Side-chain replacements in a nanobody directed at a Bacillus L,D-transpeptidase domain

The target is an L,D-TPase catalytic domain-containing protein from Bacillus, represented by this sequence: MSSPRGKYTIGSAFGRQGNPGTKLPFINLTQNHVWVDDSTSPYYNTLQEKPVRGRWKSAKNMYIPAYDYGFVINYNTESRTPYKGSAIFFHVSTSWTEGCTGVDKQNVIDMLRWIDPGKNPVIIQTPEHELTNY

The starting binder is a nanobody, numbered sequentially along its chain: QVQLVESGGGLVQAGGSLRLSCAASGRTSSISAMGWFRQAPGKERDIVAAIRWSGGSTYYADSVKGRFTISRDNAKNTVYLQMNSLKPEDTAVYYCNAPTGDRNSNILEPSWGQGTQVTVSS

Here is the predicted structure of the unmutated complex.
Amino acid sequence: MSSPRGKYTIGSAFGRQGNPGTKLPFINLTQNHVWVDDSTSPYYNTLQEKPVRGRWKSAKNMYIPAYDYGFVINYNTESRTPYKGSAIFFHVSTSWTEGCTGVDKQNVIDMLRWIDPGKNPVIIQTPEHELTNY
Amino acid sequence: QVQLVESGGGLVQAGGSLRLSCAASGRTSSISAMGWFRQAPGKERDIVAAIRWSGGSTYYADSVKGRFTISRDNAKNTVYLQMNSLKPEDTAVYYCNAPTGDRNSNILEPSWGQGTQVTVSS
Repeated sequence: MSSPRGKYTIGSAFGRQGNPGTKLPFINLTQNHVWVDDSTSPYYNTLQEKPVRGRWKSAKNMYIPAYDYGFVINYNTESRTPYKGSAIFFHVSTSWTEGCTGVDKQNVIDMLRWIDPGKNPVIIQTPEHELTNY
Repeated sequence: QVQLVESGGGLVQAGGSLRLSCAASGRTSSISAMGWFRQAPGKERDIVAAIRWSGGSTYYADSVKGRFTISRDNAKNTVYLQMNSLKPEDTAVYYCNAPTGDRNSNILEPSWGQGTQVTVSS
């Protein structure tokens, strides 16, 4: 899966193994946490907790080892435009990482400790051959 | 907090029309979308229609497409559901819902109205 091109802000941090010392808003994940991927829902492209109560027809389970530590890359998280795609997660690498930015656990922890939301941090996503155009 | 108040429900014969309203009050600047949901007896609550503040995009469940129209009045912080060609299968309690929170938040809090009964007689 390819990442969408662009410059994106960083959203909430999250994890199953406790706040590693981030200044980002940090969400302690439980088995009830999901990311809504139903583009027809008013809750599309947000982090939510079960029970569903009719609010979405589908959602991604967030309580998995790849999300021991991670943070949101804010693609389509403000307008939440249907069918434009879901947000991207920067998270711990596992054998089955797909469609998300995954790295070594300590590197994720180091990034989370380094990121300062008061300095308006961004991540730039672009294919390598297009870097000269930005 | 946001408070939502539905109105416009009632009893109507099949083929008739009703217009539901959902008036929002309180911290309405935190609303980014609103939806109508319905719950028939013995069934789970399910989405009927939704509208987003940004871009004005709308969604309709297949069962109501072409018959129902969602719209909003920004000045009144009110969302409407025009329901035409009503069928007995449309009988349900209709709920308005708005996810609320900071514009850039990845978590939004649900706000529900108390519901309004729509009964369509054959």

All structures and changes in binding described here are predictions, not measurements.

Assuming the binder acquires N97M in CDR3, the complex is predicted to be far less stable. N97 lies against the target's Y43 and forms a hydrogen bond with it, whereas the methionine variant cannot be placed reliably on the target. The loss of a polar partner for Y43 is a plausible cause.

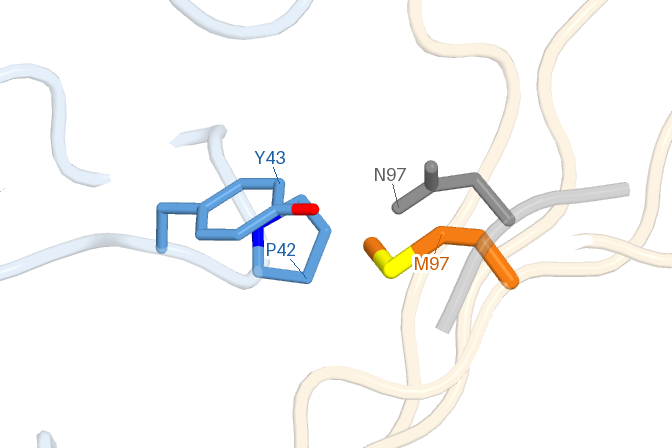
N97M beside target residues P42 and Y43, with the old side chain in gray, the new one in orange and the target in blue. Only one of the repeated predictions is pictured each time, with dashes for its possible hydrogen bonds; the text counts only contacts that most of the models share.

With Y59D in CDR2, binding is expected to increase relative to the parent sequence. The tyrosine rests on the target's T40 and hydrogen-bonds to its K57. Aspartate gives up that bond but keeps T40 and forms hydrogen bonds with the target's S39 and Y83, whose hydroxyl groups probably suit a short carboxylate. The binder's framework residue I47 also settles against the target. Y59D is carried forward.

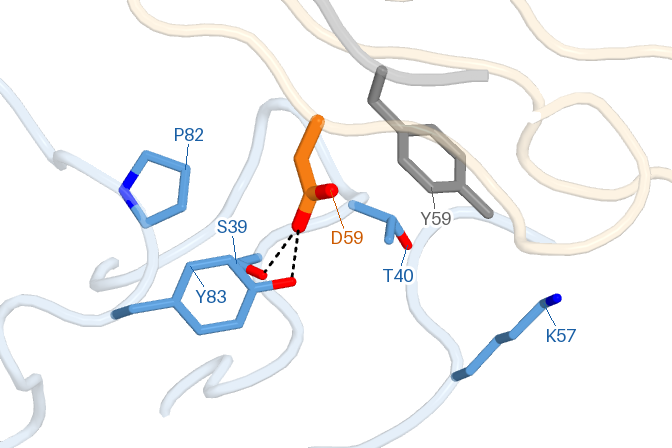
Y59D with target residues S39, T40, K57, P82 and Y83.

The P99L form of the binder is predicted to grip the target much less tightly. P99, in CDR3, fits against the target's P42 and Y43, and with leucine no dependable binding arrangement emerges. Proline may matter both for its compact ring and for its restraint of the loop backbone.

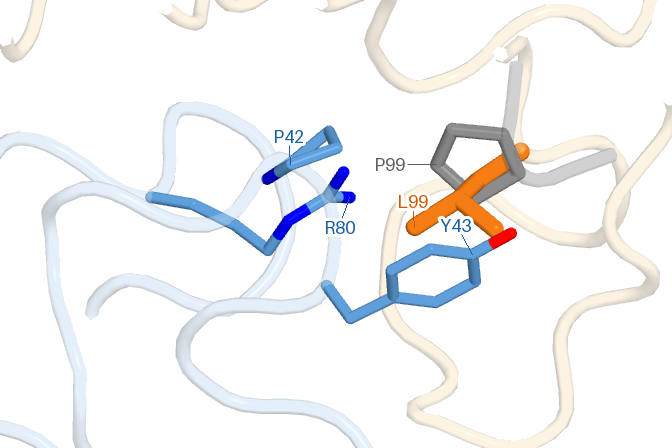
P99L, superimposed on the parent pose, with target residues P42, Y43 and R80.

The predicted affinity of the S54D variant is about the same as that of the parent sequence. This CDR2 serine touches the target's E78 and S79. Aspartate retains S79 but brings a negative charge close to E78, a repulsion that appears to cost little. Serine is retained.

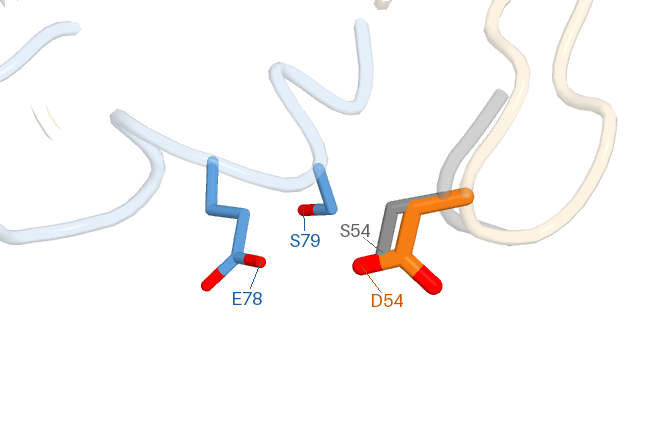
S54D with target residues E78 and S79.

If the binder acquires D59N, the modelled complex becomes less stable. Asparagine still touches the target's T40 but loses the hydrogen bonds to S39 and Y83. Because the two side chains are nearly equal in size, the comparison suggests that the carboxylate itself is what this site favors.

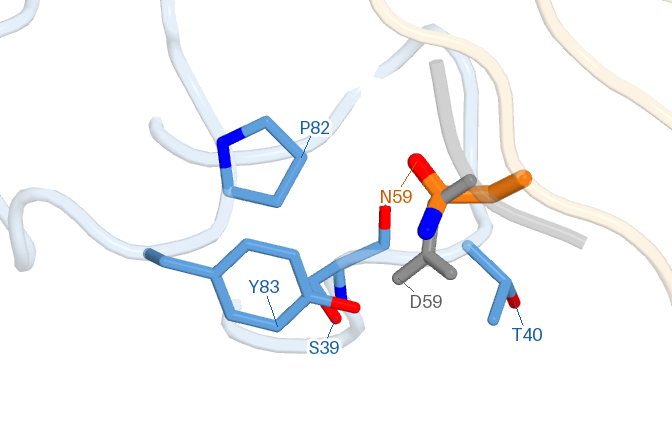
D59N with target residues S39, T40, P82 and Y83.

Once R52F is introduced in CDR2, binding is expected to rise above that of the parent sequence. Arginine hydrogen-bonds to the target backbone at S39, S41 and R80, while phenylalanine instead lies against P42, Y44 and R80. Burying a flat, nonpolar ring apparently outweighs those bonds, and it also removes a positive charge from beside the target's R80. The binder's D59 gains contact with the target's P82. R52F joins Y59D in the parent sequence.

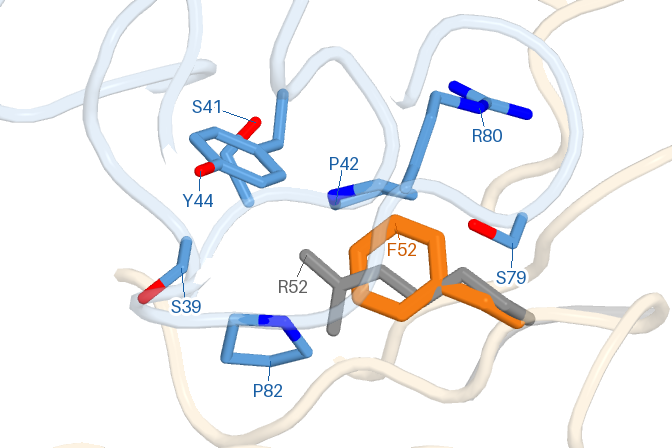
R52F with target residues S39, S41, P42, Y44, R80 and P82.

The form carrying S32W, F52D and L108I together is predicted to hold the target less tightly. In CDR1, W32 trades the serine's hydrogen bond to the target's R80 for contact with T46. D52 bonds to the R80 backbone but abandons P42 and Y44. In CDR3, I108 loses the leucine's contact with the target's T46 and its backbone bond to Q48. The binder also shifts on the target, and no single replacement can be assigned the blame.

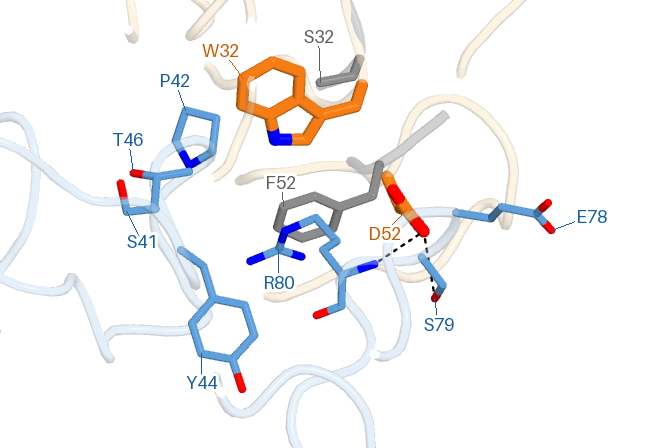
F52D and S32W with target residues P42, Y44, T46 and R80.

The I107N variant has a lower computed affinity than the parent sequence. This CDR3 isoleucine covers the target's hydrophobic I27 and L47, whereas asparagine turns to hydrogen-bond with Q48. The neighboring binder residue N106 also loses its bonds to the target's S12. One new polar contact seems a poor exchange for the nonpolar packing and these bonds.

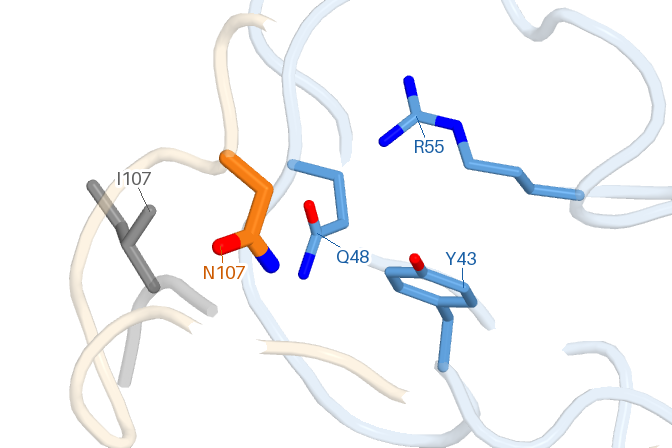
I107N, with the parent binder superimposed on the new pose, beside target residues Y43, Q48 and R55.

Should the binder acquire I107L, the complex is predicted to be about as stable as before. Leucine preserves the contacts with the target's I27 and L47 and also reaches Q48. Together with the asparagine result, this suggests that hydrophobic character matters here more than branching. Isoleucine stays.

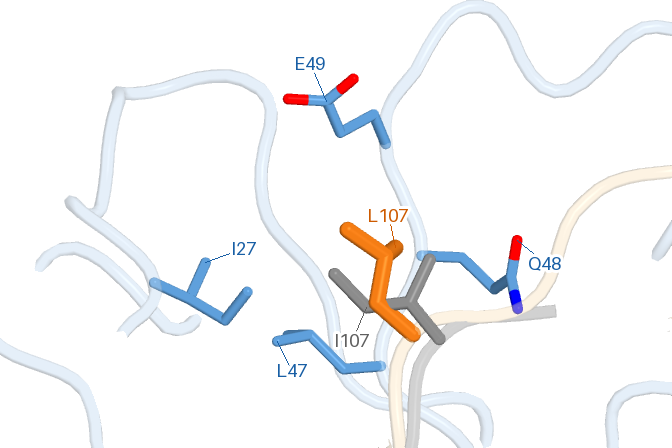
I107L with target residues I27, L47, Q48 and E49.

With S32N, binding is expected to stay level with the parent sequence. Asparagine forms a hydrogen bond with the target's R80, as serine does, so either small polar residue appears adequate. The replacement is not adopted.

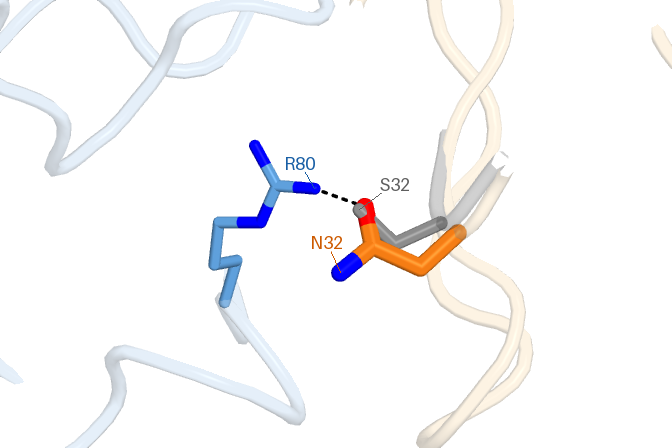
S32N with target residue R80.

The P110Y form is predicted to grip the target far more weakly. P110, in CDR3, only grazes the target's Y43 and R55. Tyrosine makes fuller contact with Y43, and the binder's R103 gains a salt bridge to the target's E78, while its S54 loses touch with that residue. These contacts do not explain so large a decline; the proline may be needed to shape the loop.

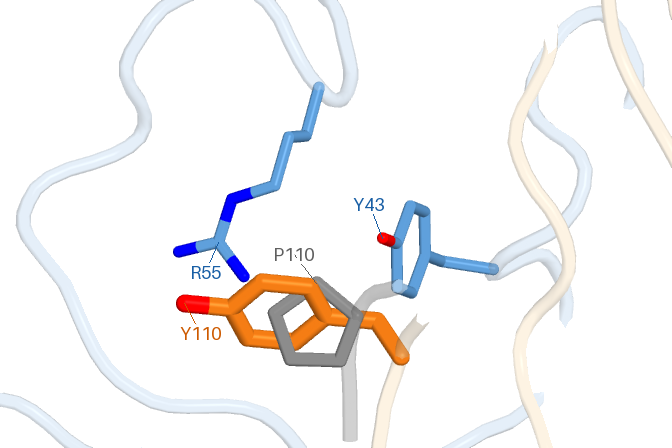
P110Y with target residues Y43 and R55.

Compared with the parent sequence, the F52L variant shows a much lower predicted affinity. Leucine keeps contact with the target's R80 but not with P42 or Y44, and the binder's D59 loses its packing against the target's P82 and Y83. Hydrophobicity alone thus seems insufficient without the reach and flat face of the ring.

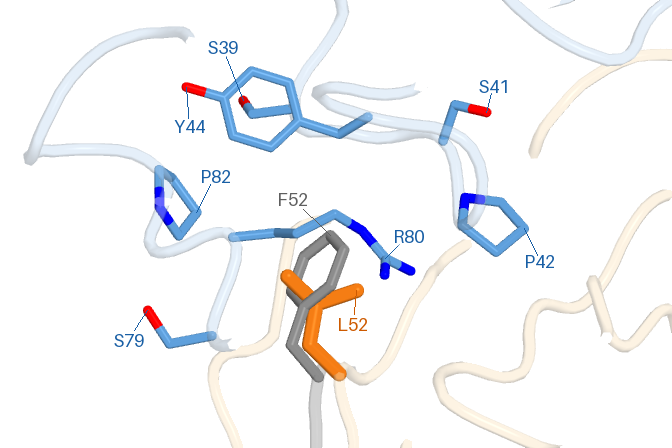
F52L with target residues P42, Y44, R80 and P82.

Assuming the binder takes on F52W, the complex is expected to be less stable. Tryptophan touches more of the target, including T40, S41, P42 and P82, and hydrogen-bonds to the R80 backbone. However, it misses Y44, and the binder's D59 loses its bond to the target's S39. The larger ring probably displaces its neighbors, so more contact need not mean a better fit.

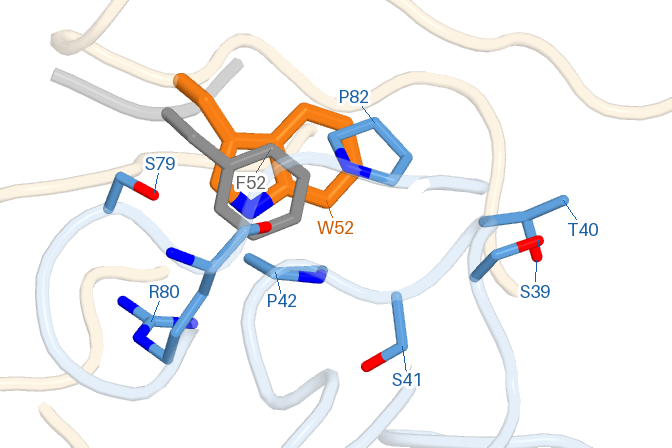
F52W with target residues S39, T40, S41, P42, R80 and P82.

When P99Y is considered, binding is expected to fall far below that of the parent sequence. The proline's fit against the target's P42 and Y43 gives way to a model with no trustworthy placement. An aromatic side chain fares as poorly as leucine did, consistent with a need for proline's small size or rigidity.

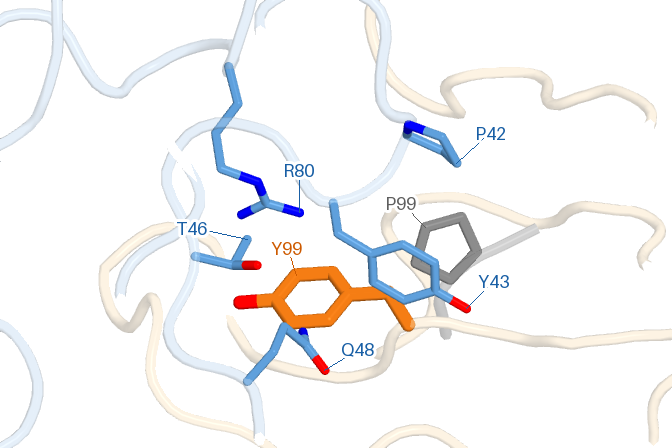
P99Y with target residues P42, Y43, T46, Q48 and R80.

The form combining S57A, S105L and N106H is predicted to grip the target more tightly. In CDR2, A57 only brushes the target's T81 and P82, on which the serine rested. In CDR3, L105 finds a nonpolar partner in the target's P25, where serine had no lasting contact. H106 makes no consistent contact, surrendering the asparagine's hydrogen bonds to the target's S12, N74 and L47. The loop appears to resettle: the backbone of the binder's N104 now bonds to S12, and its I107 leaves the target's I27 for Q48 and E49 while keeping L47. The new leucine contact may help, but the three effects cannot be separated. All three replacements are carried forward.

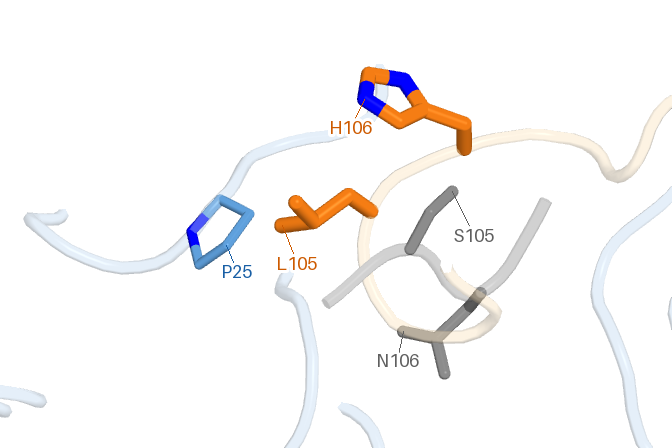
N106H and S105L, with the parent binder superimposed on the new pose, beside target residue P25.

The S54W variant's modelled affinity is lower than that of the parent sequence. Tryptophan touches the target's E78, as serine does, and finds no further partner. Farther away, the binder's H106 gains contacts while its I107 loses the target's Q48 and E49. The cause is unclear, although this position may tolerate small residues better than bulky ones.

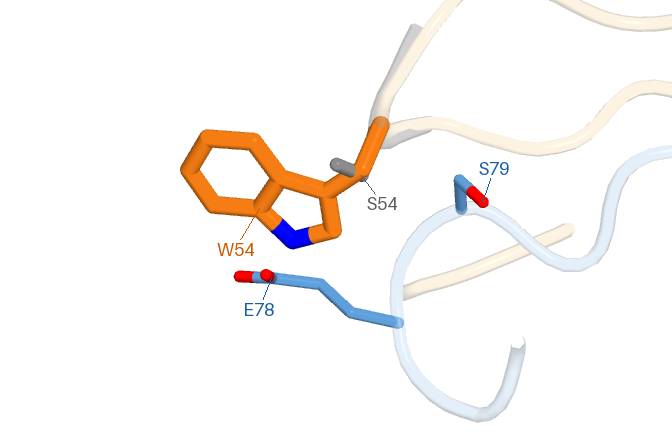
S54W with target residues E78 and S79.

If the binder acquires N97H, the predicted stability of the complex is essentially unchanged. Histidine reproduces both the packing and the hydrogen bond with the target's Y43. Since methionine was not tolerated, hydrogen-bonding capacity is the likely requirement. Asparagine is kept.

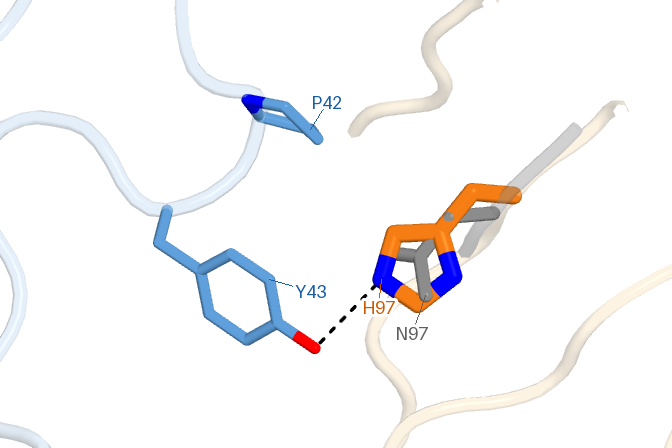
N97H with target residues P42 and Y43.

The best design overall carries R52F, S57A, Y59D, S105L and N106H. It is predicted to bind far better than the starting nanobody, through a confidently modelled interface.

Its sequence is: QVQLVESGGGLVQAGGSLRLSCAASGRTSSISAMGWFRQAPGKERDIVAAIFWSGGATDYADSVKGRFTISRDNAKNTVYLQMNSLKPEDTAVYYCNAPTGDRNLHILEPSWGQGTQVTVSS

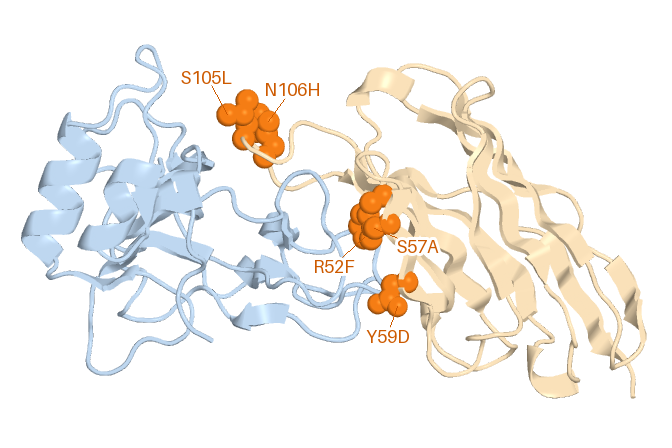
The final complex, with the target in pale blue, the binder in pale orange and the side chains that differ from the start as orange spheres.

The predictions favor a binder that encloses the target loop from S39 to Y44 and engages the adjacent stretch from R80 to Y83. At binder position 52 they prefer phenylalanine, lying against the target's P42, Y44 and R80, and at 59 an aspartate bonded to the target's S39 and Y83. The target's Y43 is best served by proline at binder position 99 and by asparagine or histidine at 97, and its R80 by a small polar residue at 32. Binder position 107 calls for an aliphatic side chain against the target's L47, while leucine at 105 is supported only as part of a combination. The binder's framework residues F37, I47 and W112, never varied, complete the interface around the target's R55.

The predictions argue against replacing the binder's prolines at 99 and 110 with larger residues, and against methionine at 97, leucine or tryptophan at 52, tryptophan at 54 and asparagine at 59 or 107. On this surface, a close match of shape and polarity appears to count for more than added bulk.